# Designing a minibinder for DNA-damage-inducible protein D

The surface this minibinder covers on bacterial DNA-damage-inducible protein D combines several helices with a polar, lysine-rich loop. Every structure here is computed, and every change in binding is a model's judgement of a predicted interface, not a measurement.

Target sequence: MSDIQKYSERTFEDIKHVNEAAKMAGVETPQECAVFQNKGYQGLYGGLGVKEIHQRKGLKKSQKILDHMGSTELAANLFRATQTDEKLRRENIKGKEKANQTHFVVGKTVRDTIKKLGGTMPEDLPTPDESVGQLERKELKKLENKNKIK

Starting binder: MLTDDEKLDQLWDLAINFFGAETVADAVEFLFKNFGDPEKVAEYVAKQDFSPEEIAEIKAAFPEKFANIKFKNE

In silico complex, binder last:
């Protein structure tokens, strides 16, 4: 399993974990969860939500944005997710608007840190040529071919 | 205030990008479970730019809900 595949899986699980912390804060319905998640992306990506990021990457409707990030972009999203989870729990944040604002502020803080370091903004990082899923199928196919014995 | 299509976009994004739906049929099921108007869900799904393979998967999973629905790429 490549390092990119491992990061994508961890980031995806941490996004699920942040959803659980948001539910404890009062983000209850799926619609409210979608707004909550969009706030994190809007903070990190300078106002772009999931829909705009998906469009910017040129992805089909069924393709996952996390599968189409390089390691630098994935690391930023992982940090946003884990820091939001920690802040919601540490400060015992209650209320969906406060949870949303928390996610946005964390995302923006990560963005501002990248800017201070002179780094590339997440929306300007290159999208990999192949998805994590495509890389997994390619690696499985290589292993199957090596293991064929006549 | 969000339109129905905007709400359905948000639910779709949640299913695909946050809950990790394994197939398009799983994501469509999430829409039916979490949006209160199945006719609007079917109309929304049918107008998306799905491949013929994805359309076949959706129709196989929900034959009655899409029985009289023509997809964009059909």
């Amino acid at each position: 399993m490549s390092d990119i595949q491992k990061y994508s899986e961890r980031t995806f699980e941490d996004i699920k974990h942040v959803n659980e912390a948001a539910k404890m804060a009062g983000v209850e319905t799926p619609q409210e969860c979608a707004v909550f998640q969009n706030k994190g992306y809007q903070g990190l990506y300078g106002g772009l939500g999931v829909k705009e990021i998906h469009q910017r990457k040129g992805l089909k409707k069924s393709q996952k944005i996390l599968d189409h990030m390089g390691s630098t972009e994935l690391a930023a999203n992982l940090f946003r997710a884990t820091q939001t989870d920690e802040k919601l729990r540490r400060e015992n944040i209650k209320g969906k608007e406060k949870a949303n604002q928390t996610h946005f502020v964390v995302g923006k803080t990560v963005r501002d840190t990248i800017k201070k370091l002179g780094g590339t903004m997440p929306e300007d990082l290159p999208t990999p040529d192949e998805s994590v899923g495509q890389l997994e199928r390619k690696e499985l196919k290589k292993l199957e071919n090596k293991n064929k014995i006549k | 205030m969000l339109t129905d299509d905007e709400k359905l976009d948000q639910l779709w994004d949640l299913a695909i990008n946050f809950f990790g739906a394994e197939t398009v049929a799983d994501a469509v099921e999430f829409l039916f479970k979490n949006f209160g108007d199945p006719e609007k869900v079917a109309e929304y799904v049918a107008k998306q730019d799905f491949s013929p393979e994805e359309i076949a998967e959706i129709k196989a999973a929900f034959p009655e809900k899409f029985a009289n629905i023509k997809f964009k790429n059909e």

The binder has 74 residues and meets the target mainly through its first helix. Each trial makes substitutions in the template, the best binder so far, and is compared with it.

## Trial 1

Problem: What does Glu54 to Met do in the binder's fourth helix?

Solution: Predicted binding is weaker, so the template stays. Glutamate hydrogen-bonds to target Ser62, while methionine only rests against it. A greasy side chain may suit this polar spot poorly.

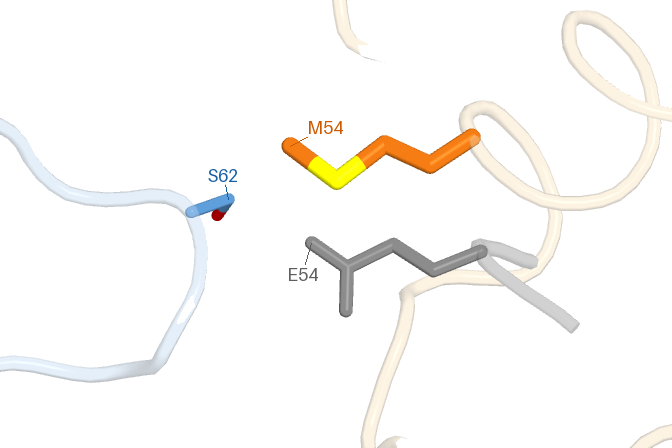
Glu54 to Met beside Ser62, with the old side chain gray, the new one orange and the target blue. The close-ups each come from a single predicted structure, whose polar contacts are dashed; some don't hold up in repeat predictions, and the text doesn't count them.

## Trial 2

Problem: Does Asp13 to Asn, in the first helix, matter?

Solution: The predicted effect is neutral, and aspartate stays. Both side chains lie against target Val50, suggesting that the negative charge contributes little.

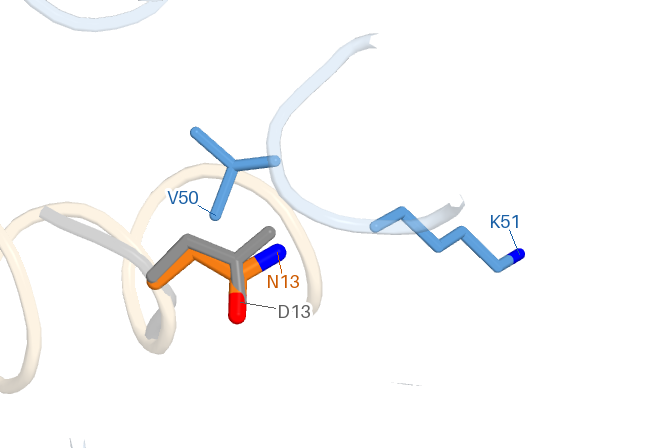
Asp13 to Asn near target Val50 and Lys51.

## Trial 3

Problem: How do Trp12 to Glu, Ile16 to Lys and Asn17 to Phe affect the first helix?

Solution: The predicted effect is strongly negative, and the template is unchanged. Originally, Trp12 lies against target Lys61 and hydrogen-bonds to its backbone, Ile16 touches target Ser62 and Lys64, and Asn17 hydrogen-bonds to the backbone of target Ile65. The variant cannot be placed reliably, so its contacts are unknown.

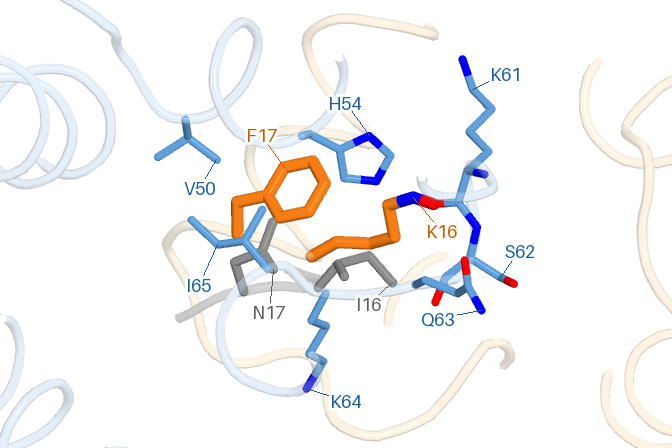
Asn17 to Phe and Ile16 to Lys near target Val50, His54 and Lys61 through Ile65.

## Trial 4

Problem: What follows from Lys7 to Gln, early in the first helix?

Solution: Predicted binding holds level, and lysine stays. Position 7 loses its packing and backbone hydrogen bond with target Gln31, which binder Leu11 also leaves, while binder Asn17 gains packing against target Ile65. The Gln31 contacts appear dispensable.

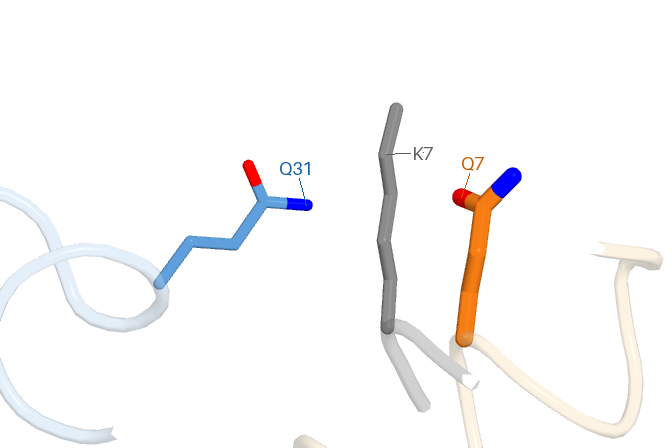
Lys7 to Gln beside target Gln31.

## Trial 5

Problem: What about Gln10 to Leu and Leu11 to Ile in the first helix, with Val24 to Ser in the second?

Solution: Predicted binding weakens, and none is kept. Position 10 shifts from target Ala34 to Asn38, and position 11 keeps target Gln31 but loses Pro30. Position 24 grazes target Ser62 either way. No substitution can be singled out.

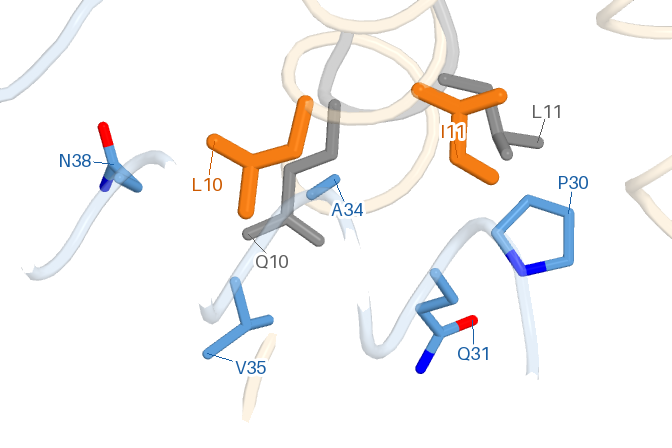
Gln10 to Leu and Leu11 to Ile near target Pro30, Gln31, Ala34 and Asn38.

## Trial 6

Problem: How does the first helix take Asp13 to Tyr?

Solution: Predicted binding is stronger, making this the template. Tyrosine keeps target Val50 and also reaches Lys51 and His54. Elsewhere, binder Phe30 meets target Pro30, and binder Gln48 hydrogen-bonds to target Lys61. Since asparagine made no difference, the gain probably comes from the broad ring covering more surface.

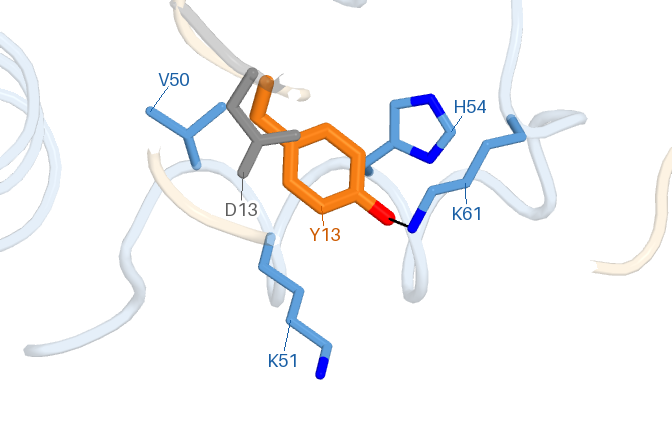
Asp13 to Tyr among target Val50, Lys51, His54 and Lys61.

## Trial 7

Problem: What happens with Lys7 to Arg, Leu14 to Arg and Phe18 to Tyr, all in the first helix?

Solution: The predicted effect is negative, so the template stands. Arg7 touches target Gln31 without the backbone hydrogen bond. Arg14 keeps target Cys33 and Ala34 but loses Pro30, while Tyr18 keeps target Ile15 but loses Gln37, Tyr41 and Val50. Putting a charge on Leu14's nonpolar patch is one plausible cost.

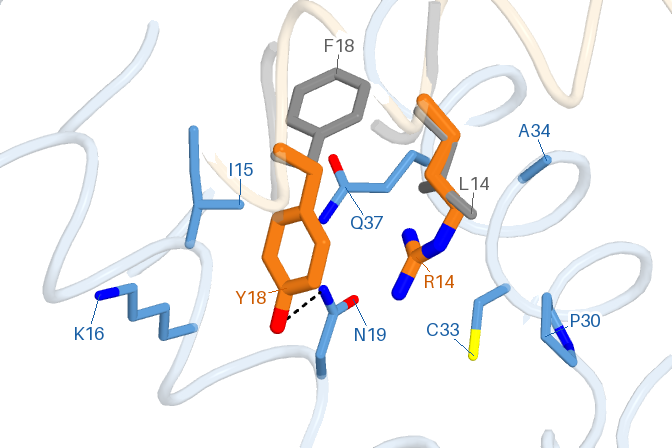
Phe18 to Tyr and Leu14 to Arg near target Ile15, Pro30, Cys33, Ala34 and Gln37.

## Trial 8

Problem: What is the effect of Tyr44 to Val in the third helix?

Solution: Predicted binding is much weaker, and tyrosine stays. Its hydroxyl hydrogen-bonds to target Lys61, whereas short, nonpolar valine makes no lasting target contact. Binder Gln48 also loses its hydrogen bond to that lysine, and binder Phe50 its packing, so Tyr44 probably organizes the whole cluster.

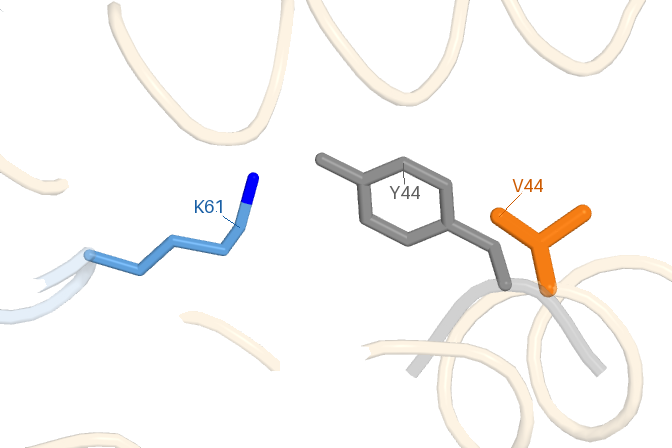
Tyr44 to Val beside target Lys61.

## Trial 9

Problem: How do Tyr13 to Ala and Phe19 to Trp in the first helix combine with Val24 to Gln in the second?

Solution: Predicted binding falls sharply, and all are dropped. Ala13 retains only target Val50, Trp19 brushes target Phe12 instead of Asn19, and Gln24 settles against target Ser62. Hydrogen bonds to target Gln31, Lys61 and Lys64 are lost elsewhere. Removing the Tyr13 ring likely contributes, though it is not isolated here.

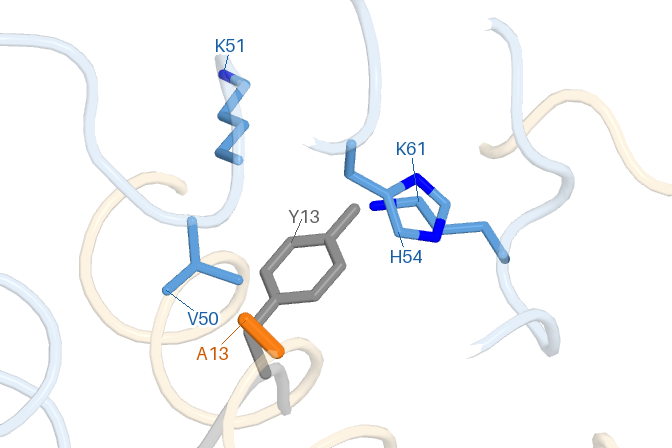
Tyr13 to Ala near target Val50, Lys51, His54 and Lys61.

## Trial 10

Problem: What comes of Asp9 to Ser, Asn17 to Phe and Phe19 to Leu along the first helix?

Solution: The predicted effect is heavily negative, and the template remains. No reliable binding arrangement emerges. Serine cannot form Asp9's salt bridges with target Lys51 and Lys61, nor can a phenyl ring replace Asn17's hydrogen bond. Phe19 only skims target Asn19 in the template. Asn17 to Phe also appears in trial 3, making it a suspect, though never tested alone.

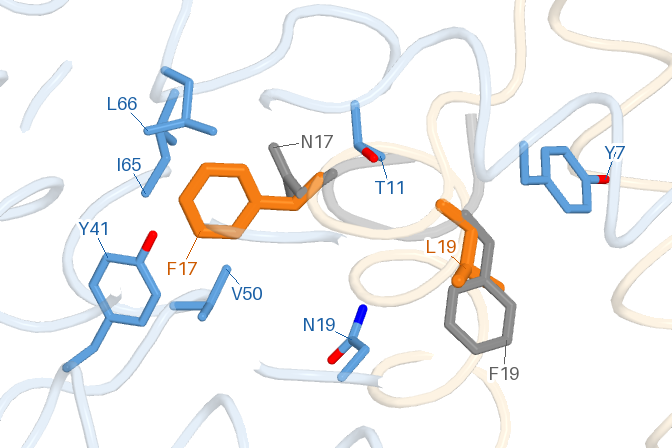
Asn17 to Phe and Phe19 to Leu near target Asn19, Tyr41, Val50, Ile65 and Leu66.

## Trial 11

Problem: What do Lys7 to Ile and Ile16 to Leu in the first helix do alongside Glu22 to Lys in the following loop?

Solution: The predicted effect is positive, and all three enter the template. Ile7 still touches target Gln31, and Leu16 target Ser62 and Lys64, but both lose backbone hydrogen bonds. Position 22 has no persistent target contact either way. These contacts do not explain the gain.

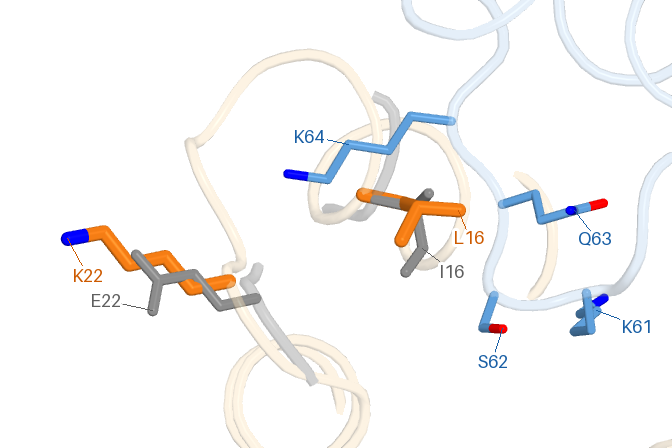
Ile16 to Leu and Glu22 to Lys with target Lys61 through Lys64.

## Trial 12

Problem: How does Phe18 to Thr play out, late in the first helix?

Solution: Predicted binding is much stronger, and threonine joins the template. It gives up target Ile15, Tyr41 and Val50, keeps Gln37 and gains Asn19. Next door, binder Asn17 now nestles against target Val50 and Ile65. A small, polar residue may suit the target's amides while letting its neighbour seat more closely.

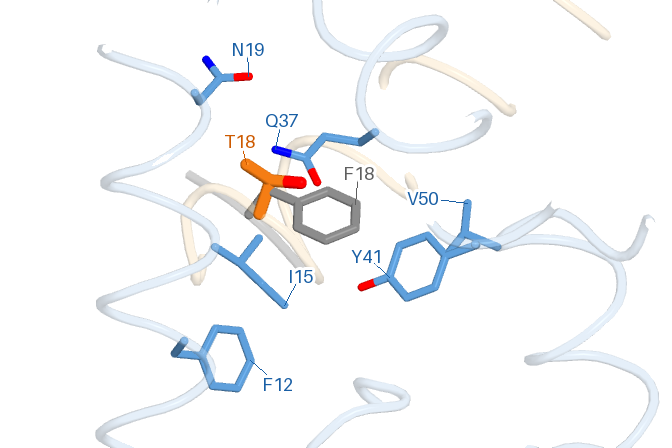
Phe18 to Thr among target Ile15, Asn19, Gln37, Tyr41 and Val50.

## Trial 13

Problem: What does Glu54 to His change in the fourth helix?

Solution: Predicted binding is essentially unchanged, so glutamate stays. Histidine only grazes target Ser62, without the hydrogen bond. Binder Phe19 gains target Lys16, while binder Thr18 loses target Asn19. The Ser62 bond thus looks optional, and methionine's earlier penalty may reflect its nonpolar character.

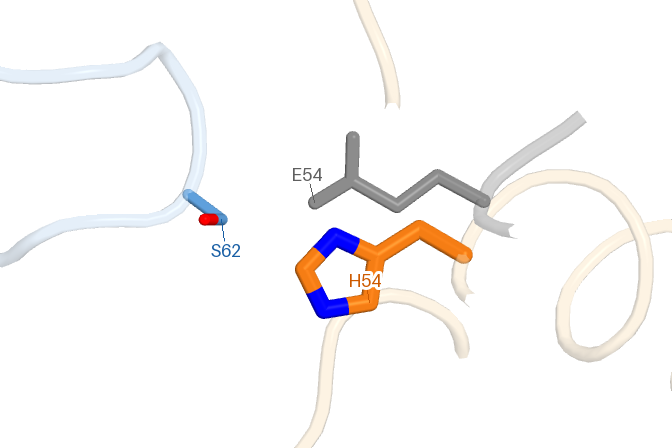
Glu54 to His beside target Ser62.

## Trial 14

Problem: Does Glu53 to Asp, also in the fourth helix, register?

Solution: The predicted effect is negligible, and the template stands. The charge is preserved, and neither side chain consistently reaches the target.

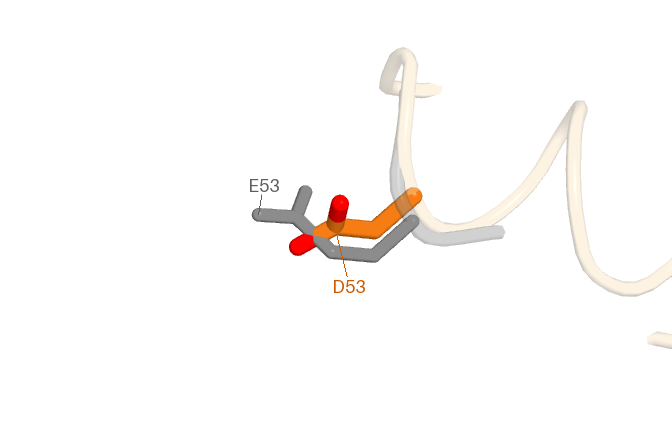
Glu53 to Asp, with no target residue close enough to draw.

## Trial 15

Problem: What results from Thr18 to Trp and Phe19 to Glu in the first helix, plus Glu54 to Asp in the fourth?

Solution: Predicted binding is far weaker, and none carries forward. Trp18 adds target Ile15, Glu19 still skims target Asn19, and Asp54 preserves the hydrogen bond to target Ser62. Binder Asn17 loses its packing against target Val50 and Ile65, possibly through crowding by tryptophan.

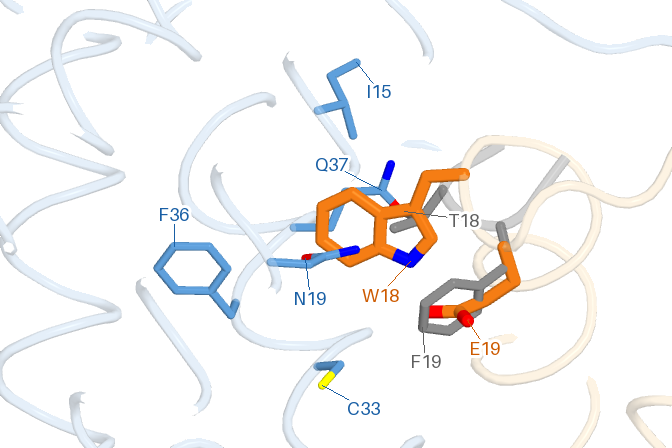
Thr18 to Trp and Phe19 to Glu near target Ile15, Asn19, Cys33 and Gln37.

## Trial 16

Problem: How does the first helix respond to Ile7 to Gln, Leu14 to Val and Asn17 to Val?

Solution: The predicted effect is strongly negative, leaving the template in place. Gln7 trades packing on target Gln31 for a backbone hydrogen bond, and shorter Val14 loses target Pro30. Val17 touches target Ile15, Tyr41 and Ile65 but loses Val50 and the hydrogen bond to Ile65's backbone. That target backbone group may be left without a partner, though the substitutions cannot be separated.

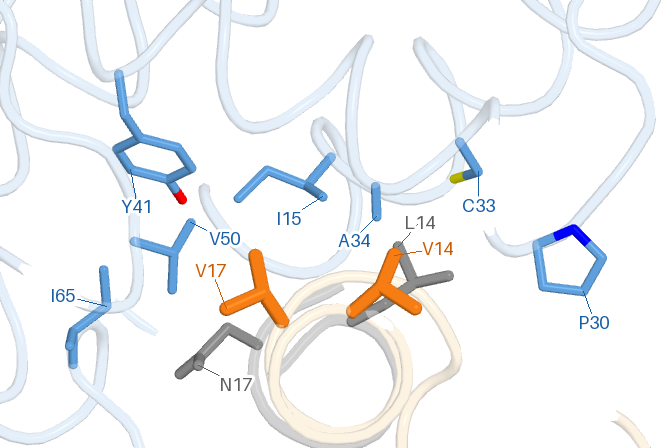
Asn17 to Val and Leu14 to Val near target Ile15, Pro30, Tyr41, Val50 and Ile65.

## Trial 17

Problem: What does Thr18 to Trp do alone?

Solution: Predicted binding drops steeply, so threonine stays. Tryptophan leaves target Asn19, covers Ile15, Gln37, Tyr41 and Val50, and hydrogen-bonds to Gln37. Yet binder Asn17 again loses its packing against target Val50 and Ile65. Like phenylalanine, this ring may keep its neighbour from seating, despite its own extensive contacts.

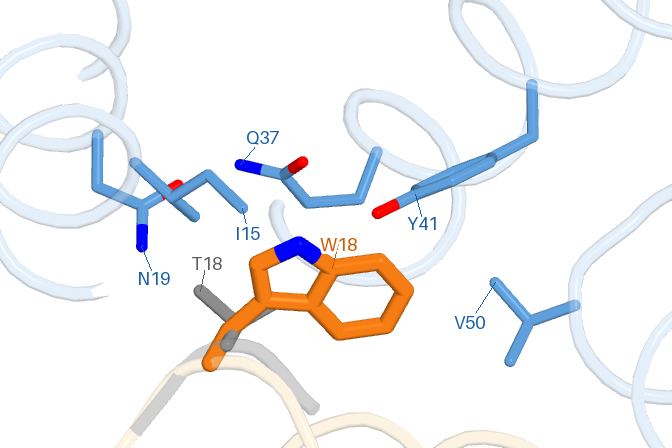
Thr18 to Trp among target Ile15, Asn19, Gln37, Tyr41 and Val50.

## What this target wants

The best design comes from trial 12, with a confidently modelled interface and much stronger predicted binding than the start. It carries Lys7 to Ile, Asp13 to Tyr, Ile16 to Leu, Phe18 to Thr and Glu22 to Lys.

Final binder: MLTDDEILDQLWYLALNTFGAKTVADAVEFLFKNFGDPEKVAEYVAKQDFSPEEIAEIKAAFPEKFANIKFKNE

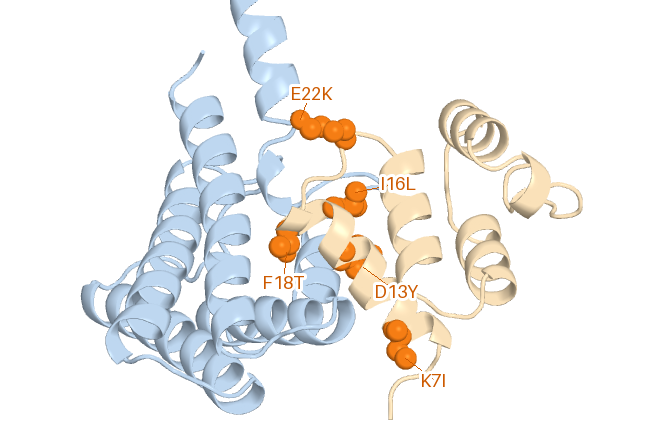
The final complex, with the target pale blue, the binder pale orange and substituted side chains as orange spheres.

The predictions most clearly favor a broad aromatic at binder position 13, spanning target Val50, Lys51 and His54; a small threonine at 18, beside target Asn19 and Gln37; and tyrosine at 44, hydrogen-bonding to target Lys61.

Combined substitutions give softer support for keeping binder Asp9 and Trp12 at target Lys61, nonpolar Leu14 on target Pro30, Cys33 and Ala34, Leu16 along the target loop, and Asn17 bonded to the backbone of target Ile65. Binder positions 7 and 53 look more forgiving.

The predictions disfavor methionine at 54, valine at 44, bulky rings at 18 and, less certainly, nonpolar replacements at 17. They favor side chains that cover the target while leaving their neighbours room to fit.